The antibody fragment in this case covers an acidic helix, the loop that follows it and an adjoining strand on bacterial PurS, a subunit of the purine biosynthesis enzyme phosphoribosylformylglycinamidine synthase.

The target sequence is: MARVAVDVMLKPEILDPQGQAILGAIKRLGHTGVRSVRQGKHFELDVDGTLDDATLAMIEELAATLLSNPVIEDFVVRRSE

The starting heavy and light variable domains are: VH: QVQLVQSGAEVKKPGSSVKVSCKASGGSSSSPTFSWVRQAPGQGLEWMGWILSGIGLTNYAQKFQGRVIITADESSNTAYMELNSLKSEDTAVYYCAKRKYKPKKGEFRNPTFQLDIWGQGTMVTVSS VL: DIVLTQTPLSLPVSLGDQASISCRSSQSLVGGKGNSLLHWYLQKPGQSPKLLIYKVSNRASGVPDRFSGSGSGTDFTLKISRVEAEDLGVYFCSQLSNSKQITFGAGTKLELK

Folding the sequences together gives this model.
């Protein structure tokens, strides 16, 4: 079994409303040292058997198409053991 | 290096359908996604849609939604574009295209979604 | 969706001239500092299109350094510092939109005077 991790974050220039809401909540709780908050998505895909090149290419394209919107988001695909 | 080889030219009557094939060969250095782009004589390029081969996930240009069907056969590394209810305005060269894919050790990050690899084109003529 | 307007539609040149082709989008494209998903293609007569510049300013493999791209937001430019005969043909810009739609400009024909 192989594991692939995919991390997705909004591009820095894109407003993150959930991050802004969380920052506001932190400030209302009295903490003023946090300057920004940005939220992302983390996916873990468990793949049967060994991860061959064809399956990895499919997962990478899925990250680019299904798991993210590459116009407004950045992603990283990592193999893990 | 990857090559895209398309099926031959076709002459069709209005109201009929055409199905163009595109076979990828020469290695695995391309994304599993196939895109289709057409060009009417003397005109510009017009994107029709793409398919992620293997799982059949499609995305169609809004202009062609309802008339185009893009399919793929992963085992033969071949994509197909079928255009229904043909009109004379559908006379064009139809291209398939793909992004290069270079397997890398470690991390894969955002591709830039350019079309690096183009088929030779398939002329489809729609005339009475 | 996003419309790309290329100017000029026809650009007559003499060999050795500098050429400049504009691509203007109907909406501001995401990605400052050369990160917009805007690409340039060259189609020579009788050939399939070929990638020339990707992501605003990056030359594809084998593309000479006389080609350069720049721009952001709504305005993008392709420049050729010294036109050679092999550069003649039709240039297209393209982009990927937020709704995952690809669109092309109408093309600019680079031709001899």
């Amino acid at each position: 079994m192989a594991r692939v991790a995919v991390d997705v974050m909004l591009k820095p220039e894109i407003l993150d409303p959930q991050g802004q809401a969380i920052l506001g909540a932190i400030k209302r709780l009295g903490h003023t040292g946090v300057r920004s908050v940005r939220q992302g998505k983390h996916f873990e895909l468990d793949v049967d058997g060994t991860l061959d090149d064809a399956t990895l290419a499919m997962i990478e394209e899925l990250a680019a198409t299904l798991l993210s919107n590459p116009v407004i988001e950045d992603f990283v695909v990592r193999r893990s053991e | 290096q990857v090559q895209l080889v398309q099926s031959g030219a076709e002459v069709k009557k209005p109201g009929s359908s055409v199905k163009v094939s595109c076979k990828a060969s020469g290695g695995s250095s391309s994304s599993p996604t196939f895109s289709w782009v057409r060009q009417a004589p003397g005109q510009g390029l017009e994107w029709m849609g793409w398919i992620l081969s293997g799982i059949g996930l499609t995305n169609y240009a809004q202009k062609f939604q309802g008339r185009v069907i893009i399919t793929a056969d992963e085992s033969s590394n071949t994509a197909y574009m079928e255009l229904n209810s043909l009109k004379s305005e559908d006379t064009a060269v139809y291209y398939c295209a793909k992004r290069k894919y270079k397997p890398k050790k470690g991390e894969f990050r955002n591709p830039t979604f350019q079309l690096d690899i183009w088929g030779q084109g398939t002329m489809v003529t729609v005339s009475s | 969706d996003i419309v790309l307007t290329q100017t000029p539609l026809s650009l007559p040149v003499s060999l050795g001239d500098q050429a400049s082709i504009s691509c203007r989008s109907s909406q501001s494209l995401v990605g400052g500092k050369g990160n917009s998903l805007l690409h340039w293609y060259l189609q020579k007569p009788g050939q399939s299109p070929k990638l020339l510049i990707y992501k605003v300013s990056n030359r594809a493999s084998g593309v000479p350094d006389r080609f350069s791209g720049s721009g952001s937001g709504t305005d993008f430019t392709l420049k050729i510092s010294r036109v050679e005969a092999e550069d003649l043909g039709v240039y297209f810009c393209s982009q990927l939109s937020n709704s995952k739609q690809i669109t092309f400009g109408a093309g600019t024909k680079l031709e001899l005077k």

Numbering runs sequentially along each chain, without an antibody scheme. Nothing here is measured in a laboratory: the structures are computed, and every effect is judged from the predicted interface.

At the start, heavy CDR-H1 and CDR-H2 lie against the target helix around Met58, Glu61 and Thr65. The long CDR-H3 reaches across to the target strand at Phe75 to Val77, while the light chain covers the target loop at Asn69 to Ile72. Each trial is compared with the reference, the best design up to that point.

In the first trial, carrying light Leu96Arg, the complex is predicted to be less stable than the reference. The leucine rests against target Val71, whereas the arginine variant has no reliably modelled binding arrangement. A charged group probably suits this nonpolar contact poorly, and the leucine stays.

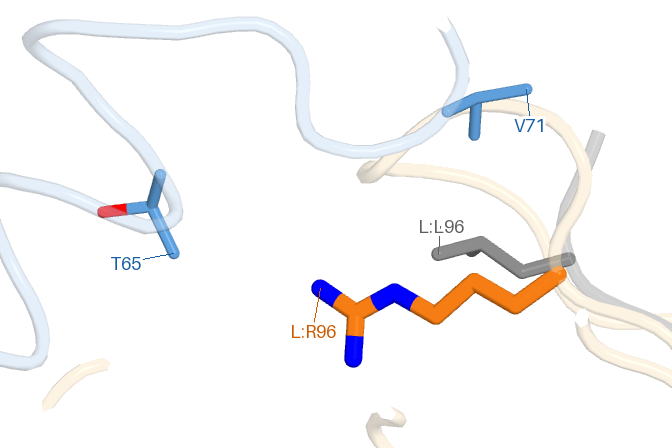
Light Leu96Arg, overlaid on the earlier pose near target Thr65 and Val71, with the old side chain gray, the new one orange and target residues blue. Dashes in these pictures mark polar contacts in a single prediction; the discussion ignores those that don't recur across predictions.

Heavy Leu52Asp is flagged for a possible loss of predicted affinity. Leu52 lies against target Met58, Glu61 and Leu62, and with aspartate the complex cannot be placed with confidence. The likely cost is a loss of hydrophobic cover combined with a negative charge beside Glu61. The reference is unchanged.

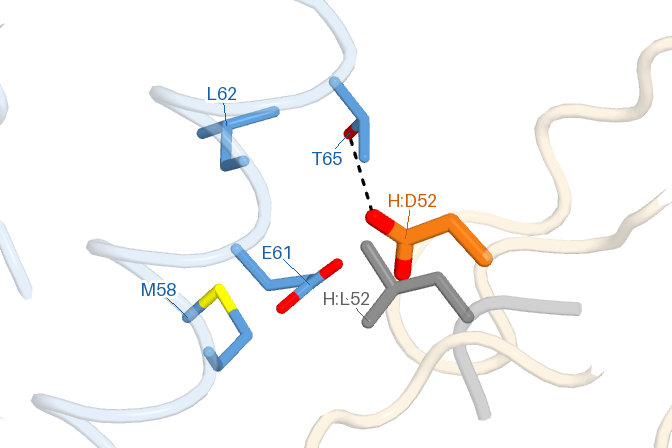
Heavy Leu52Asp beside target Met58, Glu61, Leu62 and Thr65.

The variant light Asn98Leu shows a computed gain in affinity. Both residues hydrogen-bond to target Asn69 through their backbone, so that bond survives the exchange. Leucine adds packing against target Val71 and Ile72, which plausibly outweighs the loss of light Val30's contact with target Ile14. This variant becomes the reference.

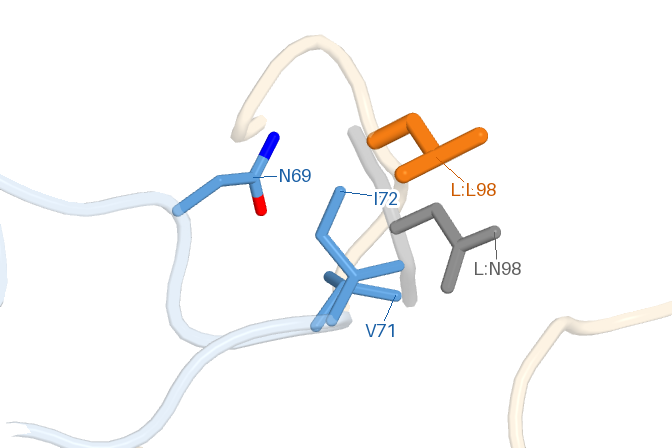
Light Asn98Leu with target Asn69, Val71 and Ile72.

With heavy Tyr101Arg and Phe108Tyr together, the modelled complex appears more stable. Tyr101 hydrogen-bonds to target Glu60, while arginine forms salt bridges to both Asp53 and Glu60 and keeps the contact with Ala57. In the current reference, Phe108 lies against target Met9 and Asp74 to Val76. Tyrosine sits instead by Glu60, Phe75 and Val77, pairing its backbone with Val77. Charge pairing and the shifted loop may both contribute, and both mutations are carried forward.

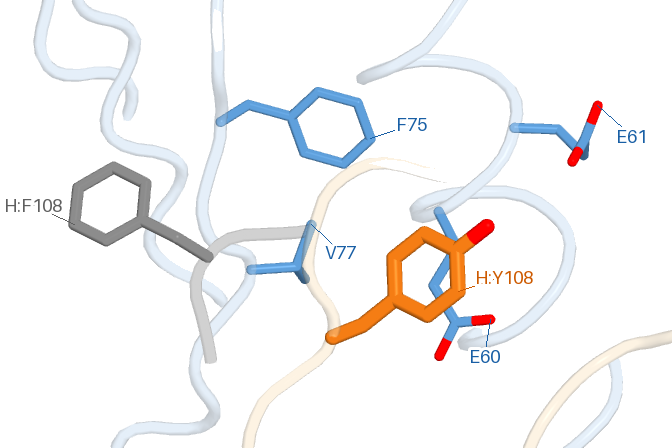
Heavy Phe108Tyr near target Glu60, Glu61, Phe75 and Val77, with the old binder overlaid on the new pose.

The next trial combines heavy Arg101Tyr, Tyr108Phe and Asn110Ser, and predicted affinity is about unchanged. The salt bridges at 101 disappear, and Phe108 returns toward target Met9. Serine keeps the hydrogen bond to target Asp74 but loses asparagine's bonds to the target backbone, while heavy Arg109 gains a backbone pairing with Phe75. Since undoing the previous pair costs nothing evident here, the loop may have more than one workable fit. The reference is retained.

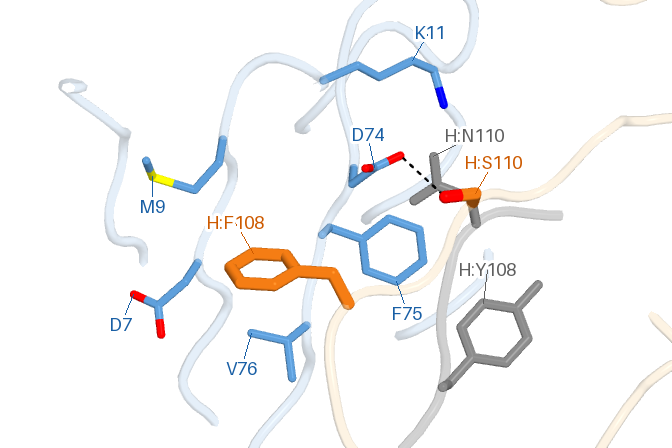
Heavy Tyr108Phe and Asn110Ser near target Asp7, Met9, Lys11 and Asp74 to Val76, with the old binder overlaid on the new pose.

Heavy Pro32Val with light Lys100Tyr gives a computed loss in affinity. Locally, both add contacts: valine reaches target Met58, and tyrosine extends to Ser68 and Pro70. Elsewhere, heavy Ser31 loses its hydrogen bond to target Glu61, and heavy Asn110 loses its bonds to Glu73 and Asp74. Removing a loop-stiffening proline or a positive charge could be responsible, but the trial cannot separate them. Neither mutation is kept.

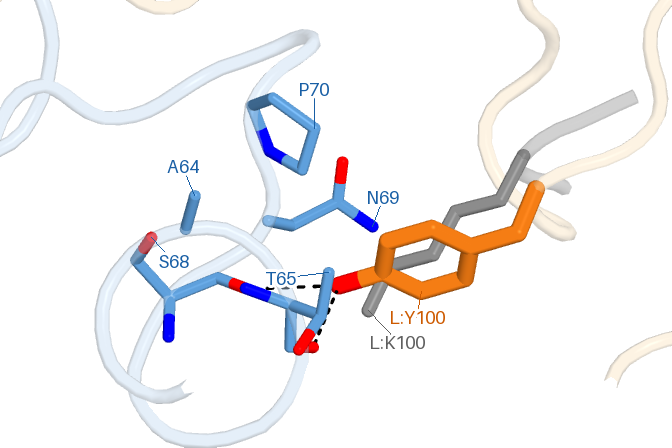
Light Lys100Tyr with target Ala64, Thr65, Ser68, Asn69 and Pro70.

Carrying heavy Ser31Lys, the complex is predicted to be more stable. Serine's hydrogen bond to target Glu61 gives way to simple packing against that residue. No salt bridge appears, so the contacts do not explain the gain, although general attraction to the acidic helix is possible. Lys31 enters the reference.

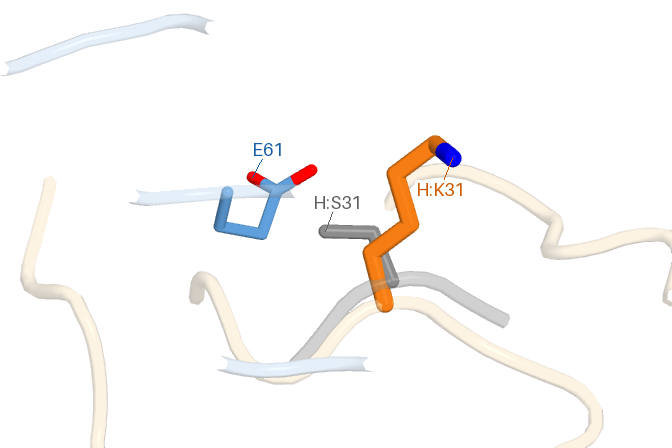
Heavy Ser31Lys beside target Glu61.

Heavy Leu52His with Arg101Lys points to a possible drop in modelled affinity. Histidine keeps leucine's packing against target Glu61 and Leu62 and adds a hydrogen bond to the Met58 backbone. Lysine, however, only grazes target Ala57 and loses the salt bridges to Asp53 and Glu60. Its shorter reach may matter despite the conserved charge, as may the greater polarity at 52. The pair is set aside.

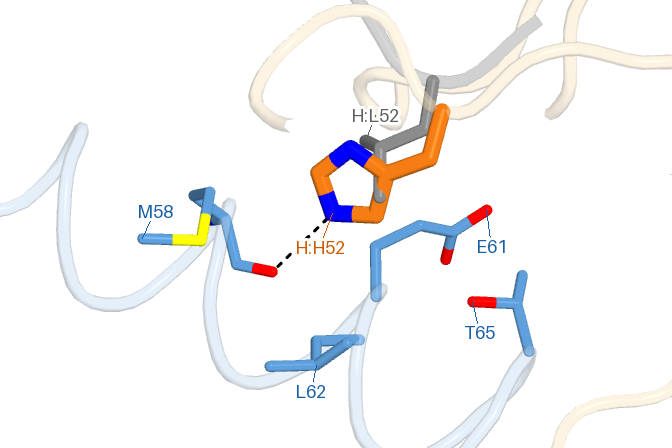
Heavy Leu52His among target Met58, Glu61, Leu62 and Thr65.

The variant with heavy Ser28Arg, Lys31His and Leu57Ile shows a computed loss in affinity. Histidine adds a hydrogen bond to target Glu61 and contact with Glu60. Arg28 forfeits serine's bond to target Asp53 without finding a lasting partner, and Ile57 loses leucine's faint contact with Thr65 and Leu66. An opposite charge nearby does not guarantee a salt bridge. The blame cannot be divided, and the reference stands.

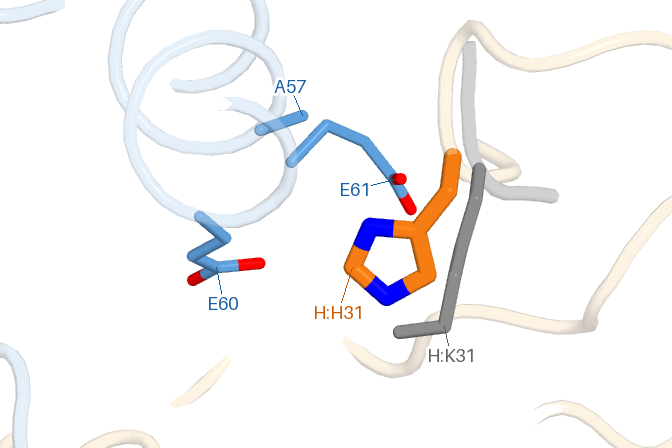
Heavy Lys31His near target Ala57, Glu60 and Glu61.

With heavy Lys31Tyr, Leu52Phe and Glu107Gly, the modelled complex appears more stable. Where lysine meets only target Glu61, tyrosine spreads over Ala57, Glu60 and Glu61 and hydrogen-bonds to Glu60. Phenylalanine adds Met58 to the contacts at 52. Glycine gives up a salt bridge to target Arg78, and heavy Ser28 and Arg101 both let go of Asp53. Broader aromatic cover of the helix may outweigh these losses. All three mutations are carried forward.

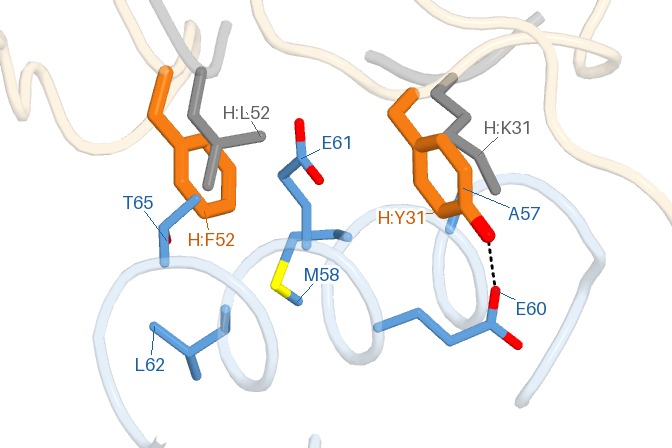
Heavy Leu52Phe and Lys31Tyr with target Ala57, Met58, Glu60, Glu61, Leu62 and Thr65.

Heavy Tyr31His alone is flagged for a possible loss of predicted affinity. The smaller ring only brushes the target residues that tyrosine covers, and the hydrogen bond to Glu60 disappears. Heavy Arg101 regains target Asp53, but heavy Arg109 loses its packing on Glu60. This single change suggests that tyrosine's reach and hydroxyl are useful here, and Tyr31 stays.

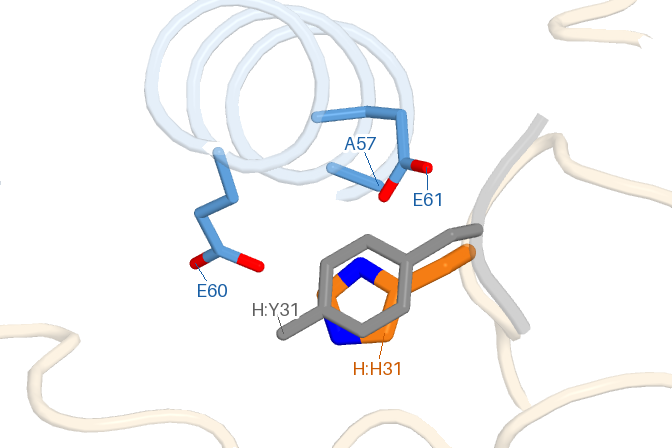
Heavy Tyr31His near target Ala57, Glu60 and Glu61.

Heavy Gly106Phe with Arg109Phe yields a computed gain in affinity. Gly106 has no persistent partner, whereas phenylalanine settles among target Leu51, Leu56 and Val77 to Arg79. Phe109 surrenders arginine's salt bridge to target Glu60, but keeps the backbone pairing with Phe75 and adds packing on Val77. Heavy Gly107 now pairs with the Val77 backbone, and heavy Ser28 and Arg101 both engage Asp53. The rings probably bury nonpolar surface between helix and strand, and the pair joins the reference.

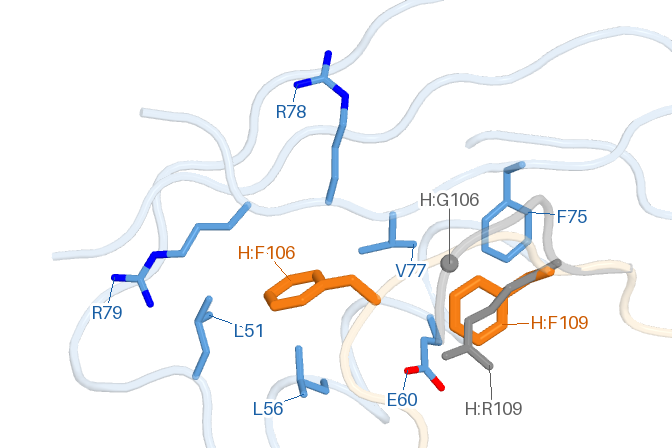
Heavy Arg109Phe and Gly106Phe with target Leu51, Leu56, Glu60, Phe75, Val77, Arg78 and Arg79.

Carrying heavy Lys105Trp and Gly107Tyr, the complex is predicted to be less stable. Lysine skims target Leu56, while tryptophan finds no lasting contact. Tyr107 keeps the backbone bond to target Val77 and packs against it, but heavy Phe106 loses Leu51 and Val77. The added bulk seems to unseat a well-placed neighbour, and neither mutation is kept.

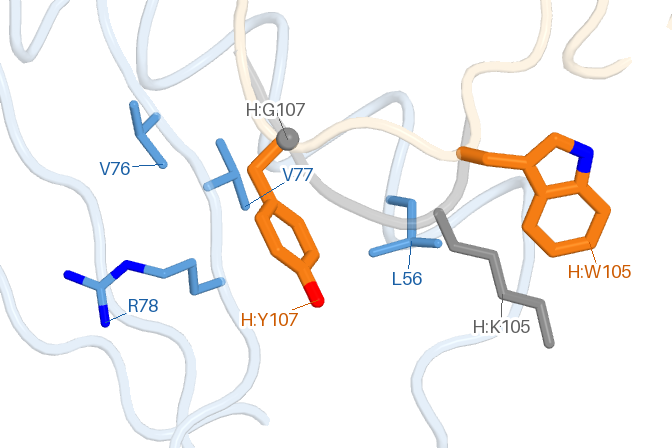
Heavy Gly107Tyr and Lys105Trp near target Leu56, Val76, Val77 and Arg78.

Heavy Arg101Leu with Phe113Glu signals a large loss of predicted affinity. Arg101 bridges target Asp53 and Glu60, and Phe113 covers Ala64, Thr65 and Pro70. The variant has no dependable modelled arrangement. It removes a charge from an acidic site and puts one on a largely nonpolar site, and either could be damaging. The reference holds.

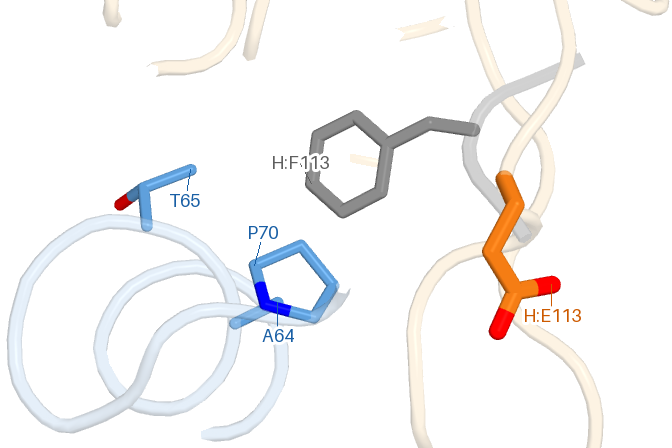
Heavy Phe113Glu, overlaid on the earlier pose near target Ala64, Thr65 and Pro70.

The variant with heavy Thr33Ser and Arg99Ser shows a large computed loss in affinity. Ser33 still hydrogen-bonds to target Glu61, but Ser99 cannot replace arginine's salt bridge to it, and heavy Trp50 loses contact with Thr65. Leaving Glu61 without its countercharge is the likeliest cause, though neither mutation is tested alone. Both are dropped.

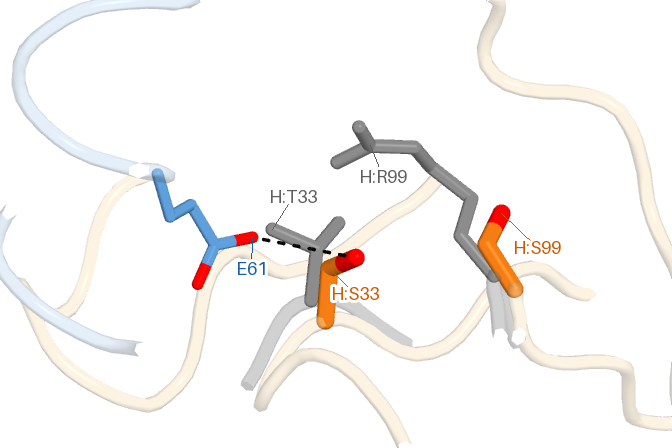
Heavy Thr33Ser and Arg99Ser beside target Glu61.

The best design overall is the reference established by heavy Gly106Phe and Arg109Phe. It also carries heavy Ser31Tyr, Leu52Phe, Tyr101Arg, Glu107Gly and Phe108Tyr, plus light Asn98Leu. Its interface is confidently modelled and is predicted to be far better than that of the start.

Its sequences are: VH: QVQLVQSGAEVKKPGSSVKVSCKASGGSSSYPTFSWVRQAPGQGLEWMGWIFSGIGLTNYAQKFQGRVIITADESSNTAYMELNSLKSEDTAVYYCAKRKRKPKKFGYFNPTFQLDIWGQGTMVTVSS VL: DIVLTQTPLSLPVSLGDQASISCRSSQSLVGGKGNSLLHWYLQKPGQSPKLLIYKVSNRASGVPDRFSGSGSGTDFTLKISRVEAEDLGVYFCSQLSLSKQITFGAGTKLELK

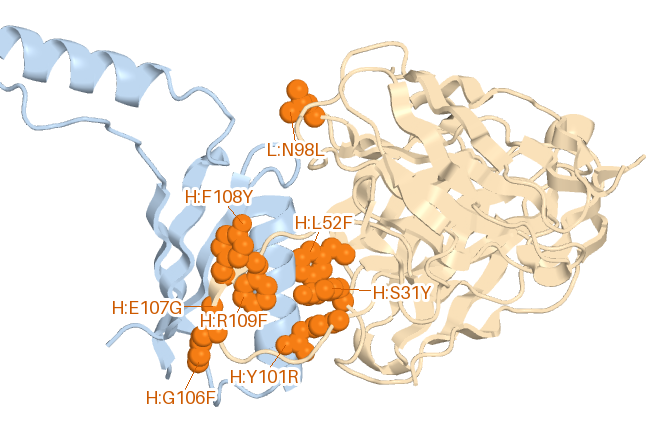
The whole final complex, with the target pale blue, the binder pale orange and side chains that differ from the start as orange spheres.

On this target, the predictions favor long polar side chains that reach the helix's acids: heavy Arg99 for Glu61, heavy Arg101 for Asp53 and Glu60, and heavy Tyr31 for Glu60. Around them they favor hydrophobic cover, with heavy Phe52 on target Met58 and Leu62, heavy Phe113 on Ala64 and Pro70, and light Leu96 and Leu98 on Val71. Along the target strand, they favor aromatic rings at heavy 106 and 109, a small residue at 107, and backbone pairing with Phe75 and Val77. Many of these preferences rest on combined mutations and are correspondingly less certain. The predictions disfavor charges on the nonpolar patches, shortened partners for the acids, and extra bulk beside heavy Phe106.